Client: How does a binder grip a surface where acidic side chains sit among small nonpolar patches? My target is a glutaredoxin-like domain-containing protein from Actinomycetes, and my binder is a nanobody.

The target sequence: MNDQSGDSTAEASTAPATTAPVTVTLMVRRTCGSCARVREQISPVCAALGVRLEVVDVDAETALAVEFGDRVPVVLVDDEEIACWEIDDEELEDAVRAARAARA

The starting nanobody: EVQLVESGGGLVQPGGSLRLSCAASGFTISDYAMSWVRQAPGKGLEWIGRIREGLPPLYNPSLESLVTISRDNSKNTLYLQMNSLRAEDTATYYCARGSRASLGLNIESLDYWGQGTTVTVSS

A model of the two together, with the target as the first chain:
């Protein structure tokens, strides 16, 4: 249904004040077996939440490899590290909801 | 000394296009996530998108159809292409950078900012 009321609604202009739409980032390494498991685990969680999941190979850049490489897989929400090695689905859901609430 | 200098702003008619530039000095832009942010008069900051070597560009979904971020590493320069401009796109446009490990996704993590370039879309 694309029959929306007019685009002059003022509330939209005040809501996007600070950050990107919430993005979940998973830092991985090609040689990391548990990275595939965590990716498979959190992909449906991100889909259910309607949040973007970005998978980043830390070896694409030296600074990422230095910061995250020894701790992959690392889960971030909007540039903030939430967990490394493992994450509970509820922990990820809570972090995404908190990030969305901060934007409101 | 890190500096970011935006240019290319000005007056443009609705439906028009404009390309903004951000000249960087004191660092190599391909080592960082580089972001564009805008601020309409009397409004808060709105994140537009970021580009980072090795990753696809990421955009604010509400703007994705209107903007394209690119860079020219040989000129150490970041670009923002804007198309189909509307009156609500009137704003000051900034380029910004965070730490080397930042993905450029959170305005609060951006610690170097240009002075901005003003785009006015006449109705």
């Amino acid at each position: 249904m694309n029959d929306q009321s007019g685009d002059s609604t003022a509330e939209a202009s005040t809501a996007p004040a600070t950050t990107a739409p919430v993005t979940v980032t998973l830092m991985v390494r090609r040689t990391c077996g548990s990275c595939a498991r965590v990716r498979e685990q959190i992909s449906p969680v991100c889909a259910a939440l309607g949040v973007r999941l970005e998978v980043v190979d830390v070896d694409a850049e030296t600074a990422l490899a230095v910061e995250f490489g020894d701790r992959v897989p690392v889960v971030l929400v909007d540039d903030e590290e939430i967990a490394c090695w493992e994450i509970d689905d509820e922990e990820l859901e809570d972090a995404v909801r908190a990030a969305r609430a901060a934007r409101a | 000394e890190v500096q970011l200098v935006e240019s290319g702003g000005g007056l443009v008619q609705p439906g028009g296009s404009l390309r903004l530039s951000c000249a960087a000095s004191g660092f190599t832009i391909s080592d960082y996530a580089m972001s564009w942010v805008r601020q309409a008069p009397g409004k808060g900051l709105e994140w537009i998108g970021r580009i980072r070597e090795g990753l696809p560009p990421l955009y604010n979904p509400s703007l994705e159809s209107l903007v394209t971020i690119s860079r020219d590493n040989s000129k150490n320069t970041l670009y923002l292409q804007m198309n189909s401009l509307r009156a609500e796109d009137t704003a000051t446009y900034y380029c910004a950078r965070g730490s080397r490990a930042s993905l450029g996704l959170n305005i609060e993590s951006l610690d170097y900012w240009g002075q901005g370039t003003t785009v006015t879309v006449s109705s």

Consultant: It has to cover the nonpolar patches without stripping water from charges it cannot pair. Every structure and outcome here reflects a computed picture of the interface rather than an experiment. Numbering runs sequentially along each chain, with no antibody scheme, and the best design so far is the reference.

Client: The first round is R100P in CDR3, where the arginine only grazes target A63. How does predicted binding compare with the reference?

Consultant: It is predicted to bind better, so R100P carries forward. Proline also just grazes A63, so the contacts don't explain the gain. Its ring may stiffen the loop in a useful shape.

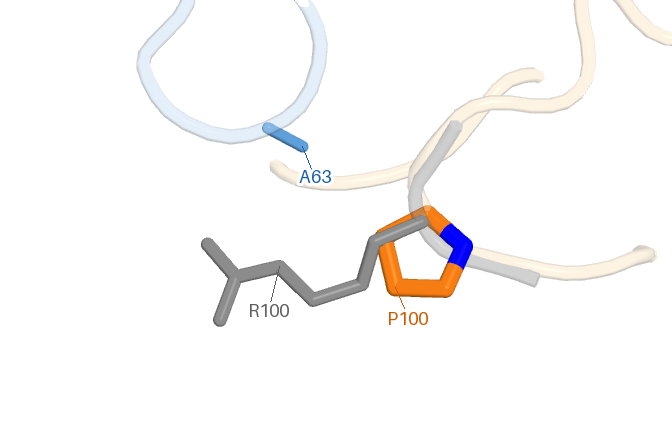
R100P beside target A63, with the old side chain gray, the new one orange and the target blue. Only one of the repeated predictions is pictured each time, with dashes for its possible hydrogen bonds; only those that persist from model to model count as bonds in the text.

Client: In CDR2, E53 brushes target E61. Hypothetically, would E53Y make binding worse or better?

Consultant: Far better in the prediction, and this becomes the reference. Y53 rests against target A60 and the pose shifts. Binder W47 gains a backbone hydrogen bond with target A17, while binder S102 and L103 lose their bonds to target D79. Replacing an acid near E61 probably relieves repulsion, and the ring adds packing surface.

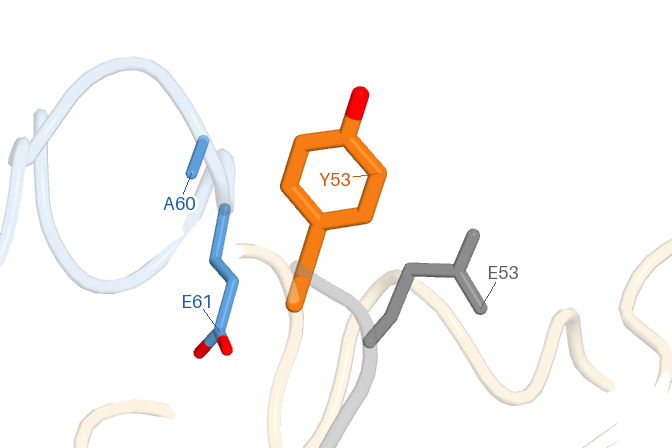
E53Y with target A60 and E61.

Client: CDR3's A101 lies against target A63 and E67. True or false: A101W is predicted to favor binding.

Consultant: False; it is expected to disfavor binding strongly. Tryptophan reaches target E67 and F68, but the pose moves, separating binder Y53 from target A60 and binder W47 from target A17 and T18. The indole seems too bulky to fit against this helix without displacing other contacts.

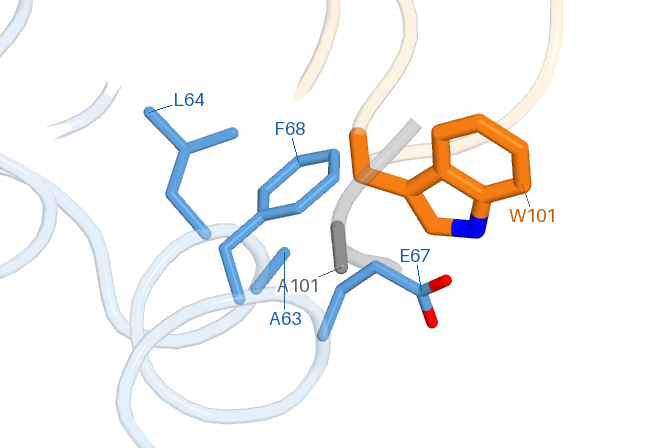
A101W with target A63, L64, E67 and F68.

Client: Y32 in CDR1 has only a glancing contact with target E61. Is Y32R a mutation I'd regret ordering?

Consultant: Probably; predicted binding gets far worse. Arginine finds no steady partner despite the nearby acid, and binder N106 loses its hydrogen bond to target D79. The tyrosine may support the binding loops, though its target contacts leave the cause unclear.

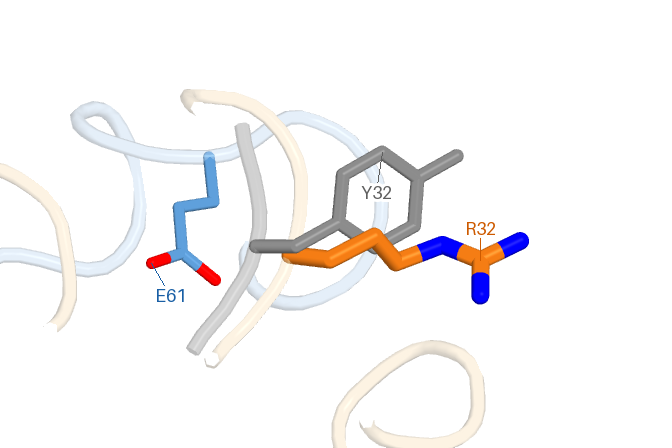
Y32R with target E61.

Client: I107 in CDR3 packs against target T18, and their backbones share a hydrogen bond. Is I107V expected to increase affinity?

Consultant: No; little change is expected, and the reference keeps isoleucine. Valine preserves both interactions, which suggests that isoleucine's extra carbon contributes little.

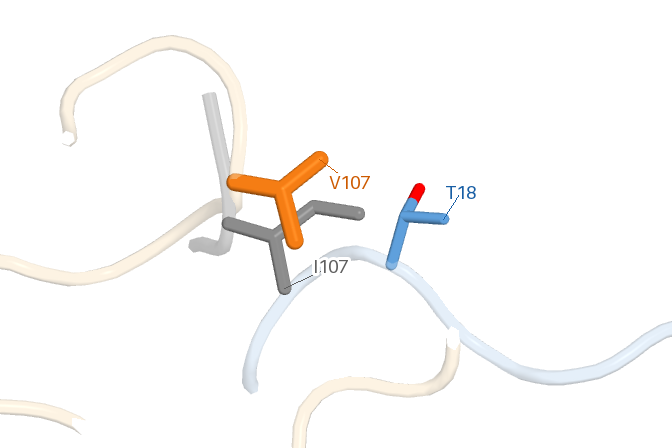
I107V with target T18.

Client: Back to binder A101, against target A63 and E67. Following A101N, how does the design compare with the reference?

Consultant: It is predicted to bind far worse. No reliable pose emerges, so there are no new contacts to interpret. Together with the tryptophan result, this suggests a tight spot that suits alanine's lone methyl group.

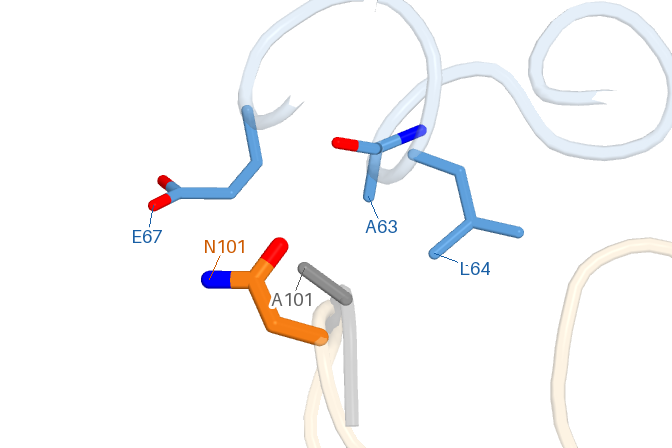
A101N laid onto the earlier design's pose, with target A63, L64 and E67.

Client: Binder Y53 rests on target A60. Would Y53L be modelled as worse or better at binding?

Consultant: Far worse. Leucine merely skims target E61, and the pose shifts, breaking the framework's contacts with target P16, A17 and T18. Leucine is uncharged too, so tyrosine's advantage over glutamate probably involves its ring or hydroxyl as well as any relief of repulsion.

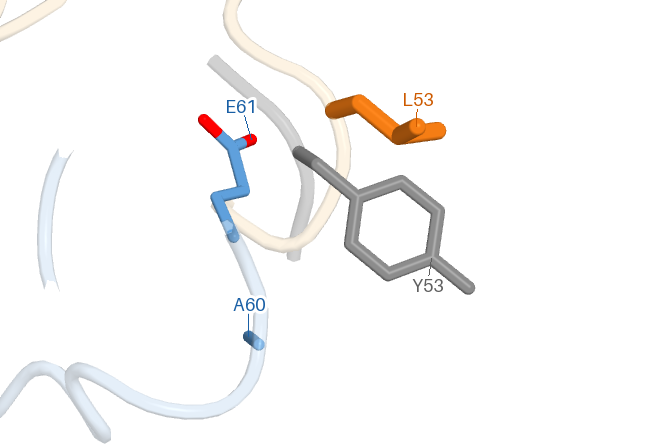
Y53L with target A60 and E61.

Client: The binder's R52, in CDR2, forms a salt bridge with target E61. True or false: R52H would favor binding.

Consultant: False; the prediction is much worse. Histidine still touches E61 and hydrogen-bonds to it, but the salt bridge goes, as does the bond from binder N106 to target D79. A shorter, mostly neutral side chain is likely a poor substitute for arginine's positive charge.

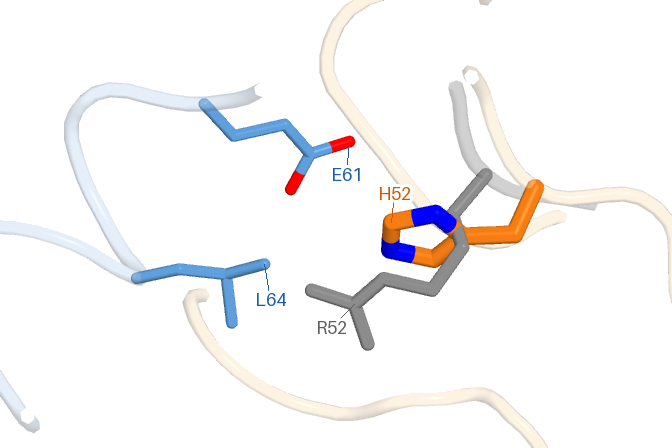
Binder R52H with target E61 and L64.

Client: CDR3's L105 nestles among target A20, T23 and D78, with a backbone hydrogen bond to A20. Would I regret ordering L105A?

Consultant: Probably; computed binding is far worse, with no dependable placement on the target. Alanine could in principle make the same backbone bond, so the likely loss is the leucine side chain, which spans separate stretches of the target.

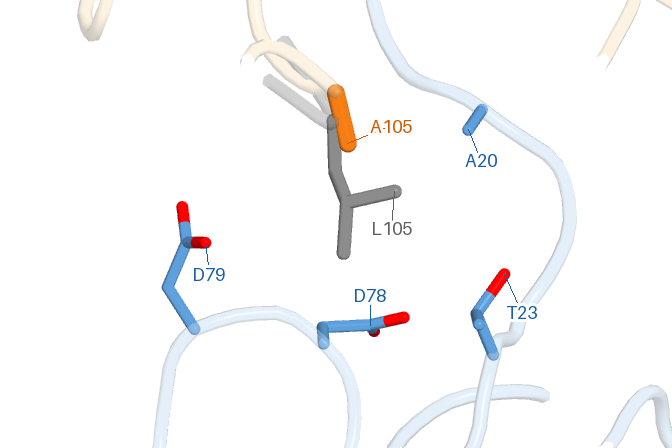
L105A laid onto the earlier design's pose, with target A20, T23, D78 and D79.

Client: L55 in CDR2 leans on target E54. Is L55N expected to raise affinity?

Consultant: No; it is expected to stay about the same, and the reference stands. Asparagine keeps the E54 contact and hydrogen-bonds to the backbone of target V55. Binder P56 gains a backbone hydrogen bond to target R52, and binder L58 reaches target A20. The cost of pulling an amide out of water may offset these additions.

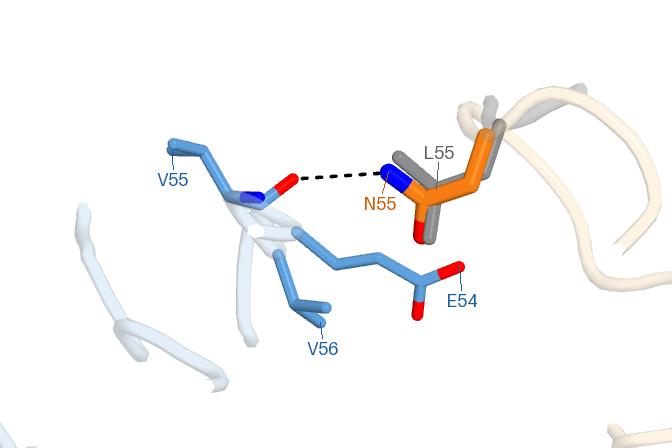
Binder L55N with target E54, V55 and V56.

Client: L58, also in CDR2, lies along the target's R52. How does L58K compare with the reference?

Consultant: It is predicted to bind far worse, and the complex has no trustworthy pose. A plausible reason is that lysine puts a positive charge beside the target's arginine, where leucine offers nonpolar packing.

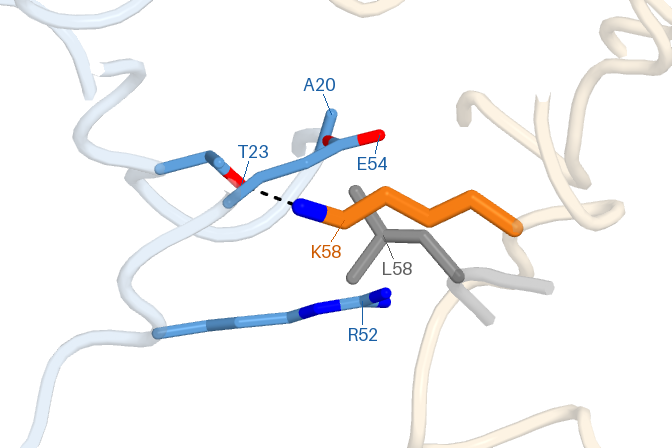
L58K with target A20, T23, R52 and E54.

Client: Binder L55 still leans on target E54. Hypothetically, is L55V worse or better for binding?

Consultant: Better, by prediction, and L55V joins the reference. Valine keeps the E54 contact, binder P56 bonds to target R52, and binder L58 meets target A20. Asparagine brings those same additions without a gain, so they cannot be the whole explanation. Compact, branched valine may settle the loop without burying a polar group.

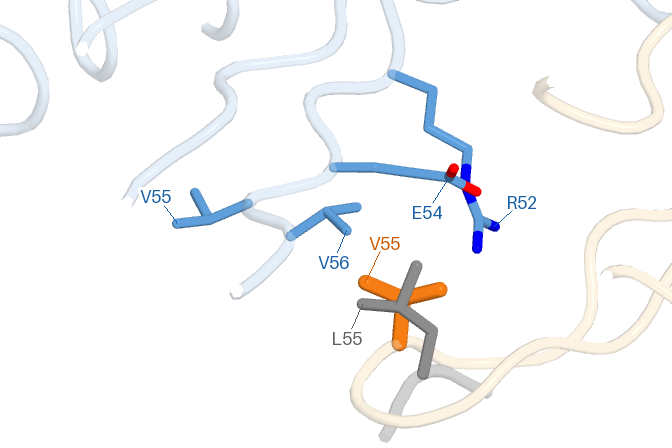
Binder L55V with target R52, E54, V55 and V56.

Client: Binder I107 holds target T18 through packing and a backbone bond. True or false: I107H would favor binding.

Consultant: False; it is predicted to disfavor binding. Histidine hardly reaches T18, and framework E46 and W47 lose contacts with target P16, A17 and T18. Since valine is tolerated, a branched aliphatic side chain probably helps hold this target loop against the binder.

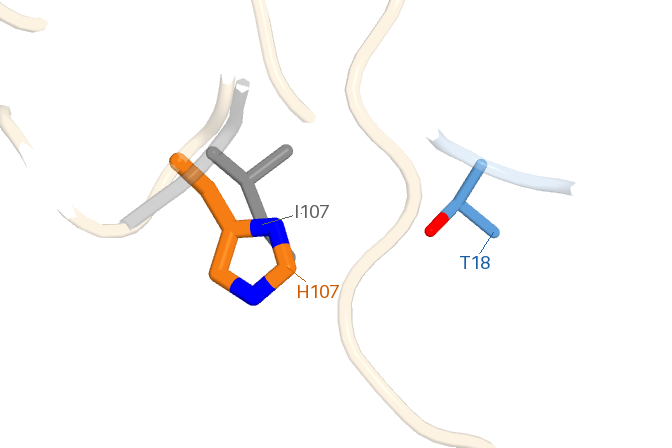
I107H with target T18.

Client: The binder's new V55 sits against target E54. Is V55H something I'd regret ordering?

Consultant: Probably; modelled binding gets far worse. Histidine touches target E54 and V56, but binder P56 loses its bond to target R52 and binder L58 leaves target A20. The rigid ring may push its CDR2 neighbors out of position.

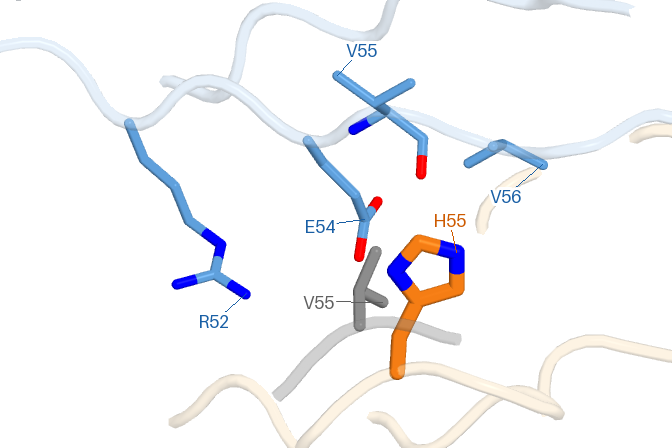
Binder V55H with target R52, E54, V55 and V56.

Client: S30 in CDR1 sits at the fringe of target A60 and E61. Is S30M expected to increase affinity?

Consultant: No; no real change is expected, so serine stays. Methionine makes the same marginal contacts, suggesting that this position is too peripheral for the longer side chain to matter.

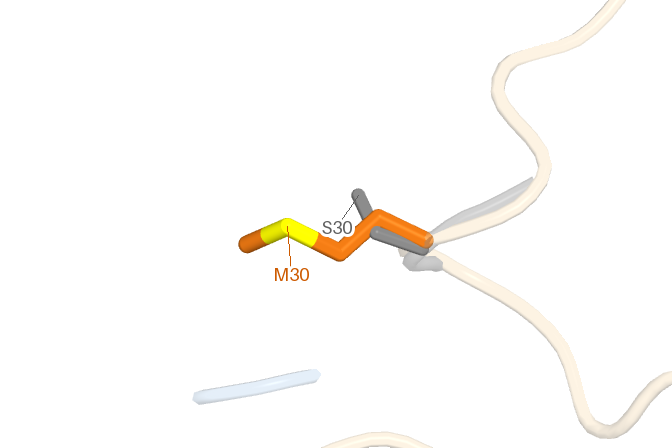
S30M, with no target residue close enough to be drawn.

Client: Binder R52 has its salt bridge to target E61. Following R52N, how does binding compare with the reference?

Consultant: It is predicted to be far worse. Asparagine scarcely reaches E61, and CDR3 loses contacts with target T23 and L76, along with N106's bond to target D79. As in the histidine round, the position appears to need arginine's reach and charge.

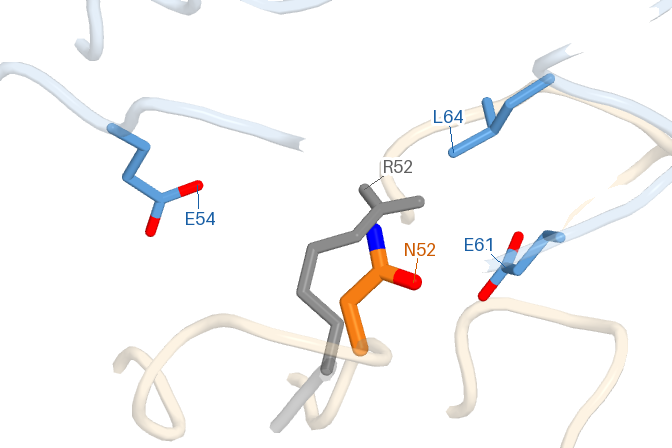
Binder R52N with target E54, E61 and L64.

Client: Which design comes out best overall?

Consultant: The one carrying R100P, E53Y and L55V. It is predicted to bind far better than the start, with a confidently modelled interface.

Its sequence: EVQLVESGGGLVQPGGSLRLSCAASGFTISDYAMSWVRQAPGKGLEWIGRIRYGVPPLYNPSLESLVTISRDNSKNTLYLQMNSLRAEDTATYYCARGSPASLGLNIESLDYWGQGTTVTVSS

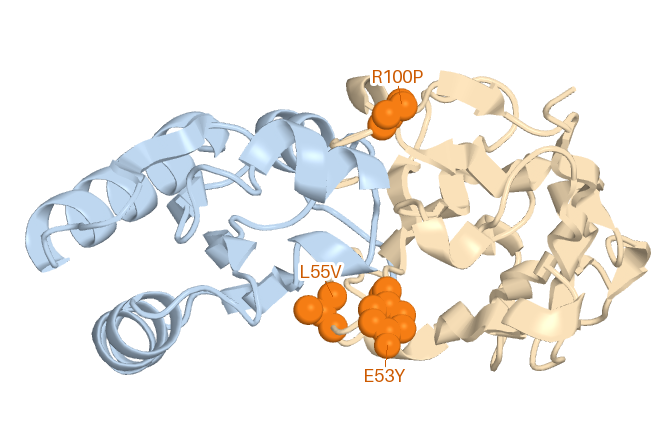
The final complex, with the target pale blue, the binder pale orange and the side chains that differ from the start as orange spheres.

Client: So what does this target want from a binder?

Consultant: In CDR2, the predictions favor a long, positive side chain at 52 to pair with target E61, tyrosine at 53 over target A60, compact valine at 55 against target E54, and nonpolar leucine at 58 against target A20 and R52.

In CDR3, they favor proline at 100, tiny alanine at 101 against the target helix, leucine at 105 spanning target A20, T23 and D78, and isoleucine or valine at 107 beside target T18. Backbone hydrogen bonds from binder W47, L105 and I107 fasten the target loop from A17 to A20. Binder R50 also pairs with target E54, and binder N106 with target D79, though no mutation tests either directly.

The predictions argue against enlarging binder residue 101, shortening 52 or 105, putting leucine at 53, or placing histidine at 55 or 107. They also warn against adding positive charge just because the target is acidic: the charge at binder 52 has a partner, whereas new ones at 32 and 58 fare far worse than the residues they replace.